Engineer: The surface this nanobody covers is mostly strands and loops, on an MmcQ/YjbR family DNA-binding protein from Pseudomonadota.

The target is: MTSWQVAHELALSLPHAEERDHFGSPSFRVGGKIFAQLSKQSSKHDREAPRALVKLSSADQAALTLSDPETFSLVPSWGQHGWTYIELATADTSMLHDLLWQSWRLVAPRKWIAAHEARNRDFVR

The starting nanobody is: QLQLVESGGGLVQAGGSMRLSCAASRNKVKYATGWHRQAPGKQRELVAKIWGGEVSYADSVKGRFTISRDNTKNTVYLQMNSLKVEDTAVYYCAATSDMNAPIYWGQGTQVTVSS

Predicted complex (target, then binder):
């Protein structure tokens, strides 16, 4: 449903997004803090389906993992700071984009969130 | 501060085997740990990792290298078999306790594979 390449482009499209490696995986940062990660781009030896990792509120994480466990799951072994796996094969692209924004908002410096929200007001119809 | 103490490394003939060890000084590291390497003139690259209980490898070492962890000893191992001259590099242990926690690095150990 969402390709690795599209997920990569979407993550980089967010304001101030910078890509930097994190243990061999592409990771996307705002203000030096990771808001998203992708599985490494596939090779013929990697049989895992591609995944994204984003930060969600505890309420959204709980709702999504309950309602769509094929797409959304926890990393249960290292604590719950909102980090949630998204299976790209079953993820809707528009939904992934919205969740990337939500993760960005949870991580970004407050002044950059405020600047983004001010720009959104400039698109009055 | 987490300290990582590496052991192993040295000179080995092509086709040979070697095991590297990385002991953590204080903490149980359960988010991510792994081995990176840097050959002369090249960028540091991931070799193998344990990330949230999942293991992955660089394509260049699959089938030859095995990462494992002994949680009771806070020690991570890299078993390297069928070594090639191309595996010559400084090998670094790395660990972190959370997605946005600092990454701690060992000092590195030289592995030299002679033909």
């Amino acid at each position: 449903m969402t390709s690795w390449q599209v997920a990569h482009e979407l993550a980089l499209s967010l304001p101030h997004a910078e890509e930097r490696d994190h243990f061999g995986s592409p990771s996307f940062r705002v203000g030096g803090k990771i808001f998203a990660q992708l599985s490494k781009q596939s090779s013929k030896h990697d049989r895992e389906a591609p995944r994204a990792l984003v930060k969600l509120s505890s309420a959204d994480q709980a709702a999504l993992t309950l309602s769509d466990p094929e797409t959304f799951s926890l990393v249960p072994s290292w604590g719950q700071h909102g980090w949630t796996y998204i299976e790209l094969a079953t993820a809707d692209t528009s939904m992934l984009h919205d969740l990337l924004w939500q993760s960005w908002r949870l991580v970004a410096p407050r002044k950059w969130i405020a600047a983004h929200e001010a720009r959104n007001r400039d698109f009055v119809r | 501060q987490l300290q990582l103490v590496e052991s192993g490394g040295g000179l080995v003939q092509a086709g040979g085997s070697m095991r590297l060890s990385c002991a953590a000084s204080r903490n149980k590291v359960k988010y991510a740990t792994g081995w990176h390497r840097q050959a002369p003139g090249k960028q540091r690259e991931l070799v193998a990792k344990i990330w949230g209980g999942e293991v992955s490898y660089a394509d260049s070492v699959k089938g030859r290298f095995t990462i494992s962890r002994d949680n009771t000893k806070n020690t991570v191992y890299l078993q390297m078999n069928s070594l090639k001259v191309e595996d010559t590099a400084v090998y670094y242990c790395a660990a972190t306790s959370d997605m946005n926690a600092p990454i701690y690095w060992g000092q590195g150990t030289q592995v030299t594979v002679s033909s």

Analyst: Every structure and effect here is computed, not measured, and rests on how a predicted interface is rated. Numbering is sequential along each chain, with no antibody scheme. Each mutant is built on and compared with the template, the best binder so far.

Engineer: Binder Glu54 forms a salt bridge with target Arg51, while Asp98 grazes target Trp78 and His81. Are Glu54Arg and Asp98Met likely to reinforce the interaction?

Analyst: No, it is predicted to be severely undermined, and no reliable pose emerges. Repulsion between the two arginines is plausible, though the methionine may contribute.

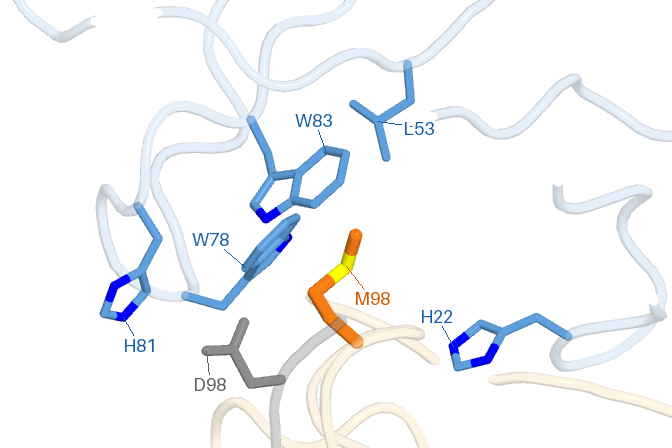
Asp98Met overlaid on the template's pose near target Trp78 and His81, with the old side chain gray, the new orange and target residues blue. In every panel, a dashed line is a polar contact in that particular model; the text goes by what most predictions agree on, which may be fewer bonds.

Engineer: Binder Tyr31 and Trp51 both rest against target Trp78. With Tyr31Trp and Trp51Leu, would binding suffer?

Analyst: No, predicted binding actually improves, making this the template. Leu51 still meets Trp78, while Trp31 has no steady partner. Binder Lys30 gains contact with target Ser77, and Glu54 reaches target Pro76 and hydrogen-bonds to Tyr85. The smaller leucine may let its neighbors settle closer, but neither substitution is isolated.

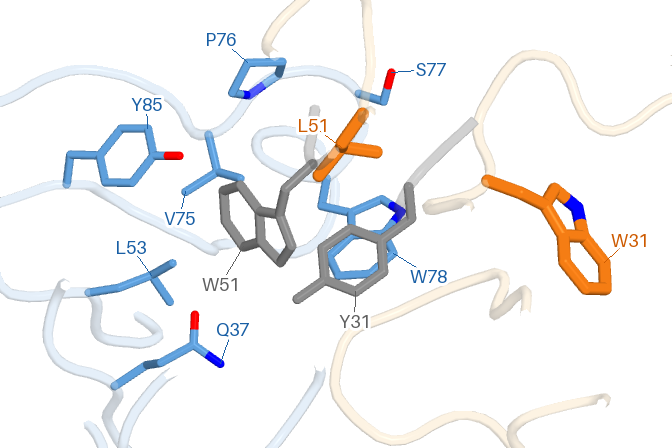
Trp51Leu and Tyr31Trp near target Pro76, Ser77, Trp78 and Tyr85.

Engineer: Binder Leu51 touches target Trp78, and Asn100 lies against target Lys33 and Ile34, hydrogen-bonding to the latter's backbone. Do Leu51Phe and Asn100Phe compromise recognition?

Analyst: Yes, predicted recognition is badly compromised, leaving the pose uncertain. Phenylalanine cannot replace asparagine's side-chain hydrogen bond, and either ring might crowd the interface.

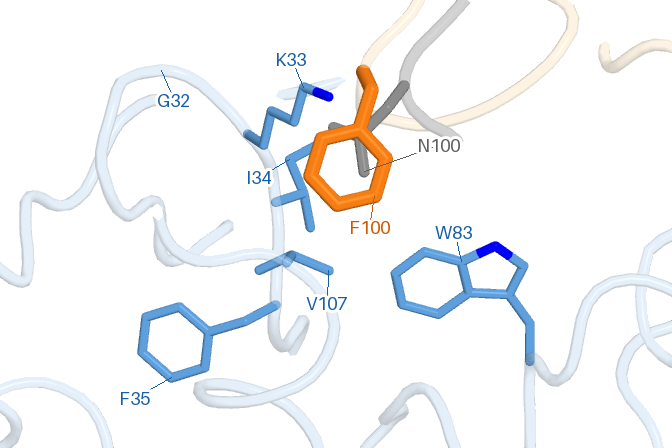
Asn100Phe overlaid on the template's pose near target Lys33 and Ile34.

Engineer: Thr33Tyr changes a binder residue that brushes target Phe23, and Asn100Val replaces the same partner of target Ile34. Does this mutant hold on more tightly?

Analyst: Seemingly not; its predicted grip loosens greatly, with no dependable placement. Valine also lacks the hydrogen-bonding amide, and tyrosine may be too bulky.

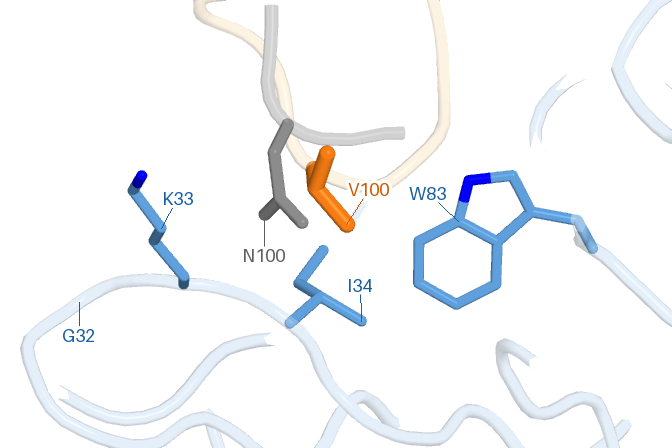
Asn100Val overlaid on the template's pose near target Lys33 and Ile34.

Engineer: Binder Leu51 meets target Trp78, and Ala94 meets target Phe23. Does the Leu51Val, Ala94Ile mutant bind more tightly than the template?

Analyst: No; computed binding is far weaker. Val51 loses Trp78 and only skims target Tyr85. Ile94 keeps Phe23, but binder His36 loses it. Valine may be too short, while isoleucine may disturb the fit around the ring.

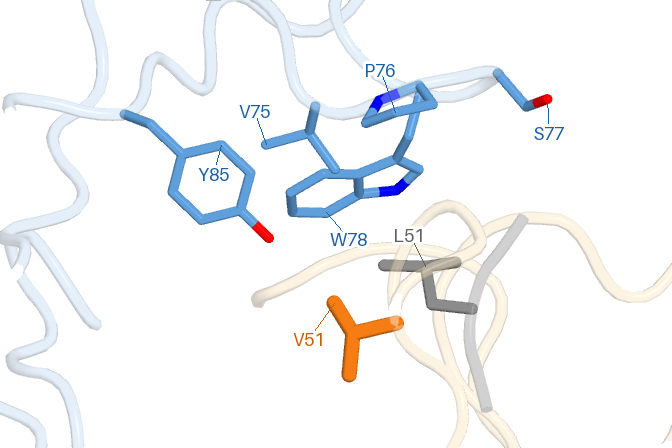
Leu51Val near target Trp78 and Tyr85.

Engineer: Binder Glu54 engages target Arg51, Pro76 and Tyr85, while Ala94 adjoins target Phe23. Would Glu54Gln and Ala94Val leave it binding any differently?

Analyst: Yes, much more weakly in the prediction. Gln54 hardly reaches target Ser39, Arg51 and Tyr85. Val94 retains Phe23, but binder His36 again loses it, and Leu51 leaves target Trp78. Lost charge and added bulk could both matter.

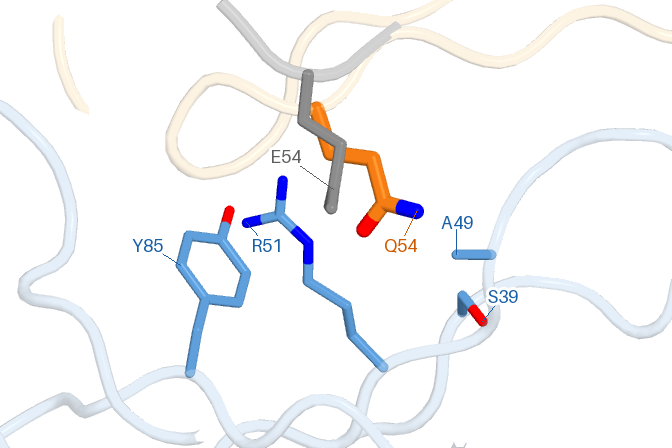
Glu54Gln near target Arg51 and Tyr85, with the template overlaid on the mutant's pose.

Engineer: In the template, Leu51 contacts target Trp78, and Asp98 hydrogen-bonds to target His81 and Trp83. Are Leu51Asp and Asp98Gly likely to reinforce the interaction?

Analyst: No, it is expected to be greatly undermined, and no convincing pose appears. Aspartate probably suits the aromatic surface poorly, while glycine gives up side-chain hydrogen bonds and may loosen CDR3.

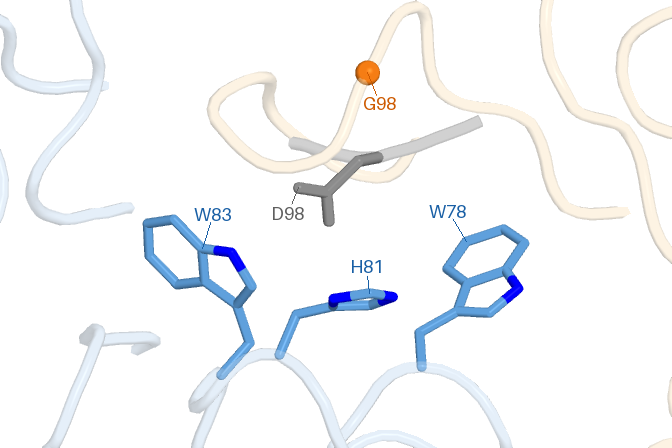
Asp98Gly near target Trp78, His81 and Trp83.

Engineer: Glu54Asp shortens the binder's partner for target Arg51, and Thr96Ala trims a residue touching target Phe23 and Trp78. Would binding suffer?

Analyst: Yes, predicted binding suffers heavily, and the pose shifts. Asp54 keeps the salt bridge and the bond to target Tyr85 but loses packing against Pro76 and Tyr85. Ala96 touches only Phe23, and binder Asp98 loses its bond to target His81. Reach may matter at both substituted positions.

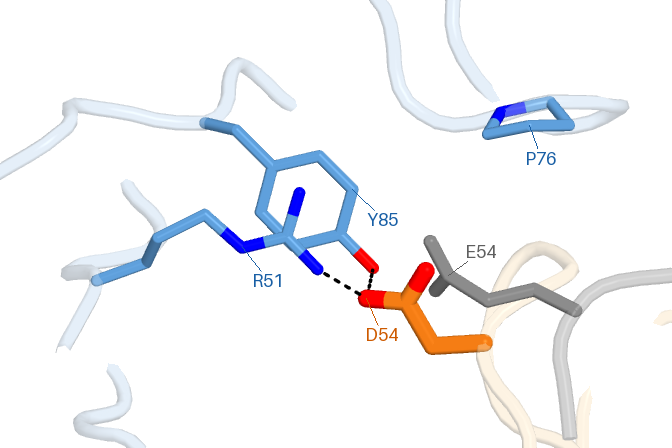
Glu54Asp near target Arg51, Pro76 and Tyr85.

Engineer: Binder Lys30 contacts target Ser77, Trp78 and Gln80, and Ala94 sits against target Phe23. Do Lys30Trp and Ala94Tyr compromise recognition?

Analyst: Yes, modelled recognition falls sharply, without a trustworthy pose. Crowding at binder position 94 would fit the valine and isoleucine results, although the tryptophan could also interfere.

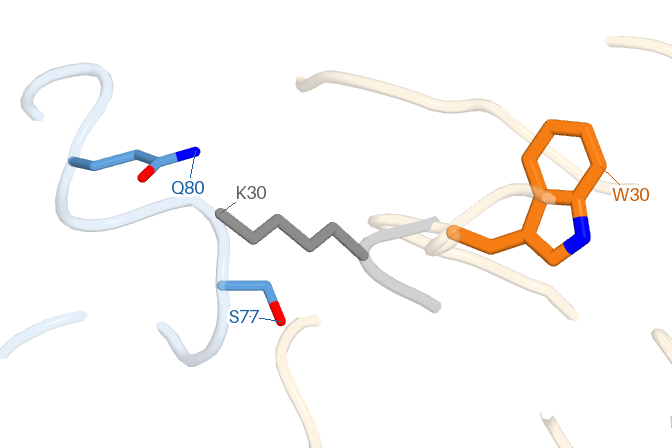
Lys30Trp overlaid on the template's pose near target Ser77 and Gln80.

Engineer: In the binder's CDR1, Val29 grazes target Ser77 and Ala32 touches target Trp78. Does the Val29Ala, Ala32Leu mutant hold on more tightly?

Analyst: Seemingly yes; its predicted grip tightens, and it becomes the template. Leu32 spans target Phe23 and Trp78, while Ala29 still only grazes Ser77. In the framework, Asp59 gains a salt bridge to target Lys40, and Lys62 meets target His45. Leucine bridging two rings is the likelier explanation, though the substitutions come together.

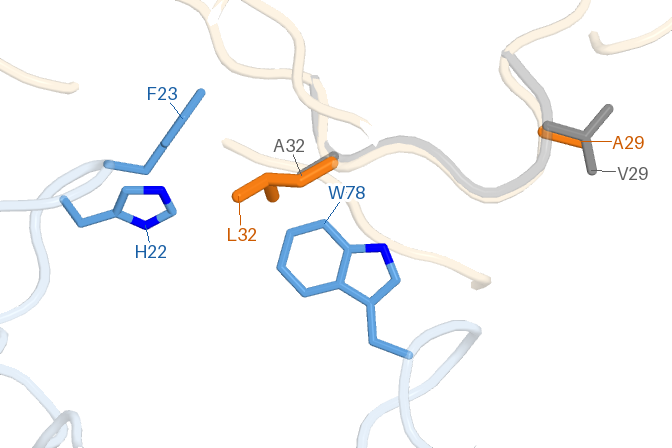
Ala32Leu and Val29Ala with target His22, Phe23 and Trp78.

Engineer: Binder Glu54 still engages target Arg51, Pro76 and Tyr85, whereas Ser56 has no stable contact. Does the Glu54Asp, Ser56Ile mutant bind more tightly than the template?

Analyst: No; expected binding is much weaker. Asp54 again keeps its polar bonds without the packing, and Ile56 scarcely meets target Ser25 and Lys40. Binder Leu32 loses both rings. Charge alone seems insufficient at position 54, though isoleucine may share responsibility.

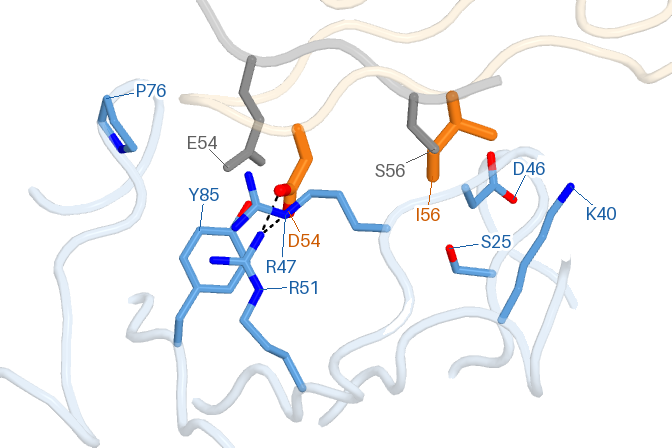
Glu54Asp and Ser56Ile near target Ser25, Lys40, Arg51 and Tyr85.

Engineer: Binder Lys30 touches target Ser77 and makes a backbone hydrogen bond with Trp78. Binder Met99 nestles among target Ile34, Gln37, Leu53, Trp78 and Trp83. Would Lys30Asn and Met99Leu change binding?

Analyst: No, predicted binding is essentially no different, so the template stays. Asn30 preserves both contacts, and Leu99 covers much the same hydrophobic patch, which probably explains the tolerance.

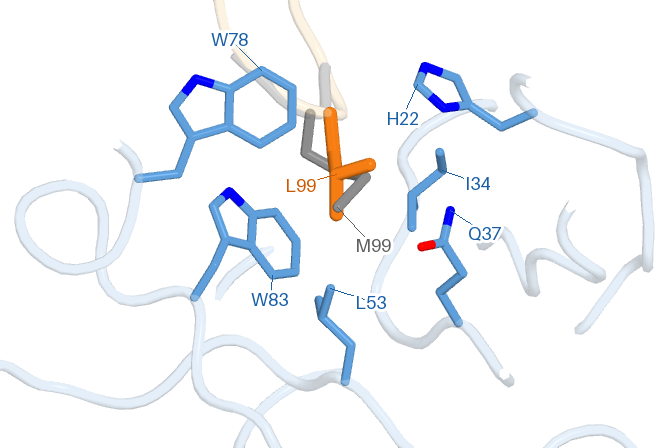
Met99Leu among target Ile34, Leu53, Trp78 and Trp83.

Engineer: Lys30His alters that same neighbor of target Ser77, and Glu54Met replaces the acid facing target Arg51. Is the interaction likely to be reinforced?

Analyst: No, the prediction has it strongly undermined. His30 stays by Ser77 but loses the backbone bond to target Trp78. Met54 touches target Arg51 and Tyr85 without polar bonds, and binder Leu32 loses both rings. Packing alone appears insufficient at position 54, though histidine may contribute.

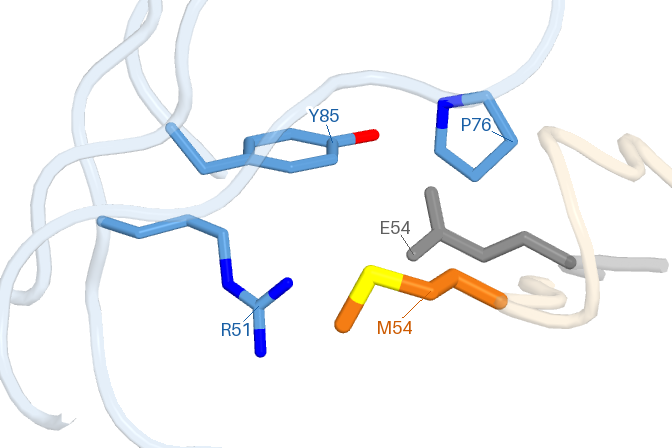
Glu54Met near target Arg51, Pro76 and Tyr85.

Engineer: Binder Gly52 skims target Pro76 and Ser77, and Ile103 leans on target Phe23. With Gly52Lys and Ile103Leu, would binding suffer?

Analyst: Yes, computed binding suffers greatly, and the pose is unresolved. The contacts don't settle why; lysine might strain a turn that needs glycine.

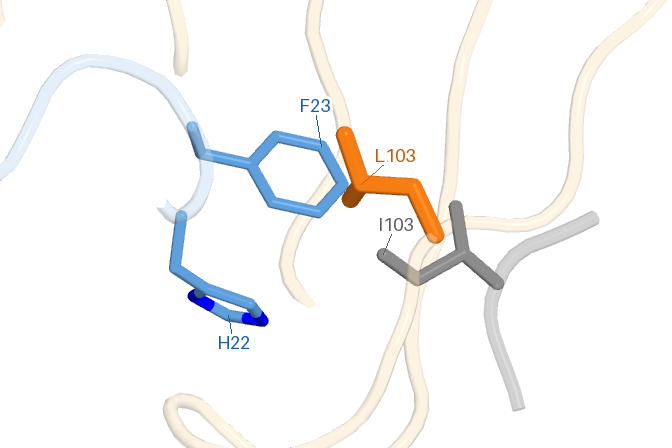
Ile103Leu overlaid on the template's pose near target His22 and Phe23.

Engineer: Binder Lys30 borders target Ser77 and Trp78, while Val55 has no consistent partner. Do Lys30Asn and Val55Thr compromise recognition?

Analyst: No, predicted recognition is about the same, and the template stays. Asn30 keeps both contacts and Thr55 remains unengaged. A bond made through the backbone presumably doesn't require lysine.

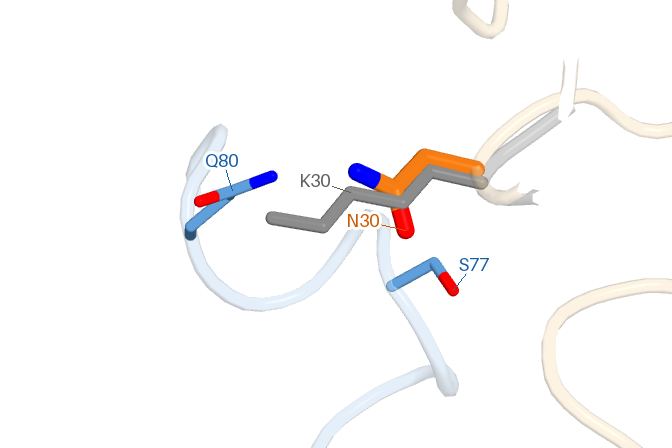
Lys30Asn near target Ser77 and Gln80.

Engineer: Binder Thr33 brushes target Phe23, and Met99 covers the hydrophobic patch, with a backbone bond to target His22. Does the Thr33Val, Met99Pro mutant hold on more tightly?

Analyst: Seemingly not; its modelled grip stays similar, so neither substitution is kept. Val33 makes no lasting contact. Pro99 loses the His22 bond but still touches target Ile34, Trp78 and Trp83, which may be enough.

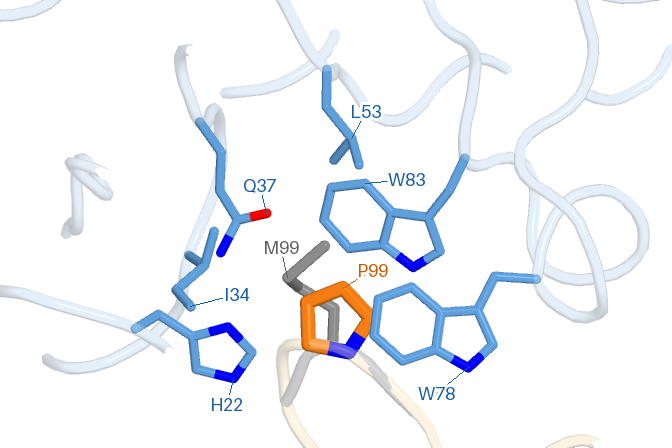
Met99Pro near target His22, Ile34, Trp78 and Trp83.

Engineer: Binder Gly34 lightly contacts target Phe23, and Asn100 bonds to the backbone of target Ile34. Does the Gly34Leu, Asn100Trp mutant bind more tightly than the template?

Analyst: No; predicted binding is far weaker, with no credible pose. Losing asparagine's bond is again a possible cause, as is bulk at either site.

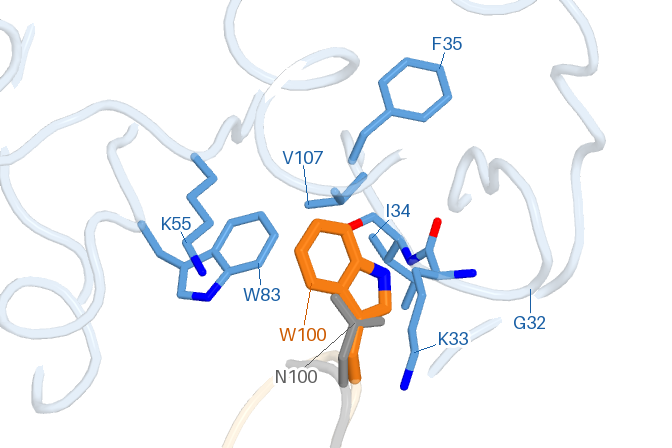
Asn100Trp overlaid on the template's pose near target Lys33, Ile34 and Trp83.

Engineer: Which design ranks highest overall?

Analyst: The one carrying Val29Ala, Tyr31Trp, Ala32Leu and Trp51Leu. Its interface is confidently modelled, and it is predicted to bind far better than the starting nanobody.

Its sequence is: QLQLVESGGGLVQAGGSMRLSCAASRNKAKWLTGWHRQAPGKQRELVAKILGGEVSYADSVKGRFTISRDNTKNTVYLQMNSLKVEDTAVYYCAATSDMNAPIYWGQGTQVTVSS

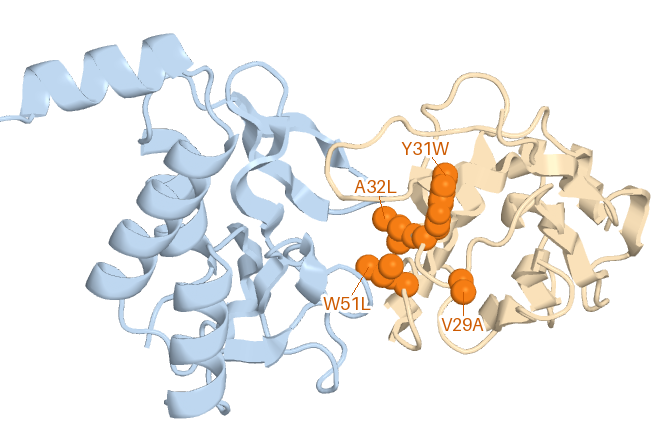
The whole final complex, with the target pale blue, the binder pale orange and side chains differing from the start as orange spheres.

Engineer: What does this target want from a binder?

Analyst: The predictions favor a close hydrophobic fit around target Phe23 and Trp78. Binder Leu32 and Thr96 touch both, Leu51 meets Trp78, and His36, Leu46, Lys49, Ala94 and Ile103 surround Phe23. Polar anchors complete the fit: binder Glu54 with target Arg51 and Tyr85, Asp98 with target His81 and Trp83, and Asn100 with the backbone of target Ile34. Binder position 99 accepts methionine, leucine or proline, and position 30 lysine or asparagine.

Because the substitutions come in pairs, individual warnings are inferences. Still, the predictions argue against enlarging binder Ala94, exchanging Leu51 for valine, aspartate or phenylalanine, or making Asn100 hydrophobic. At position 54, they favor keeping both the charge and the reach of glutamate.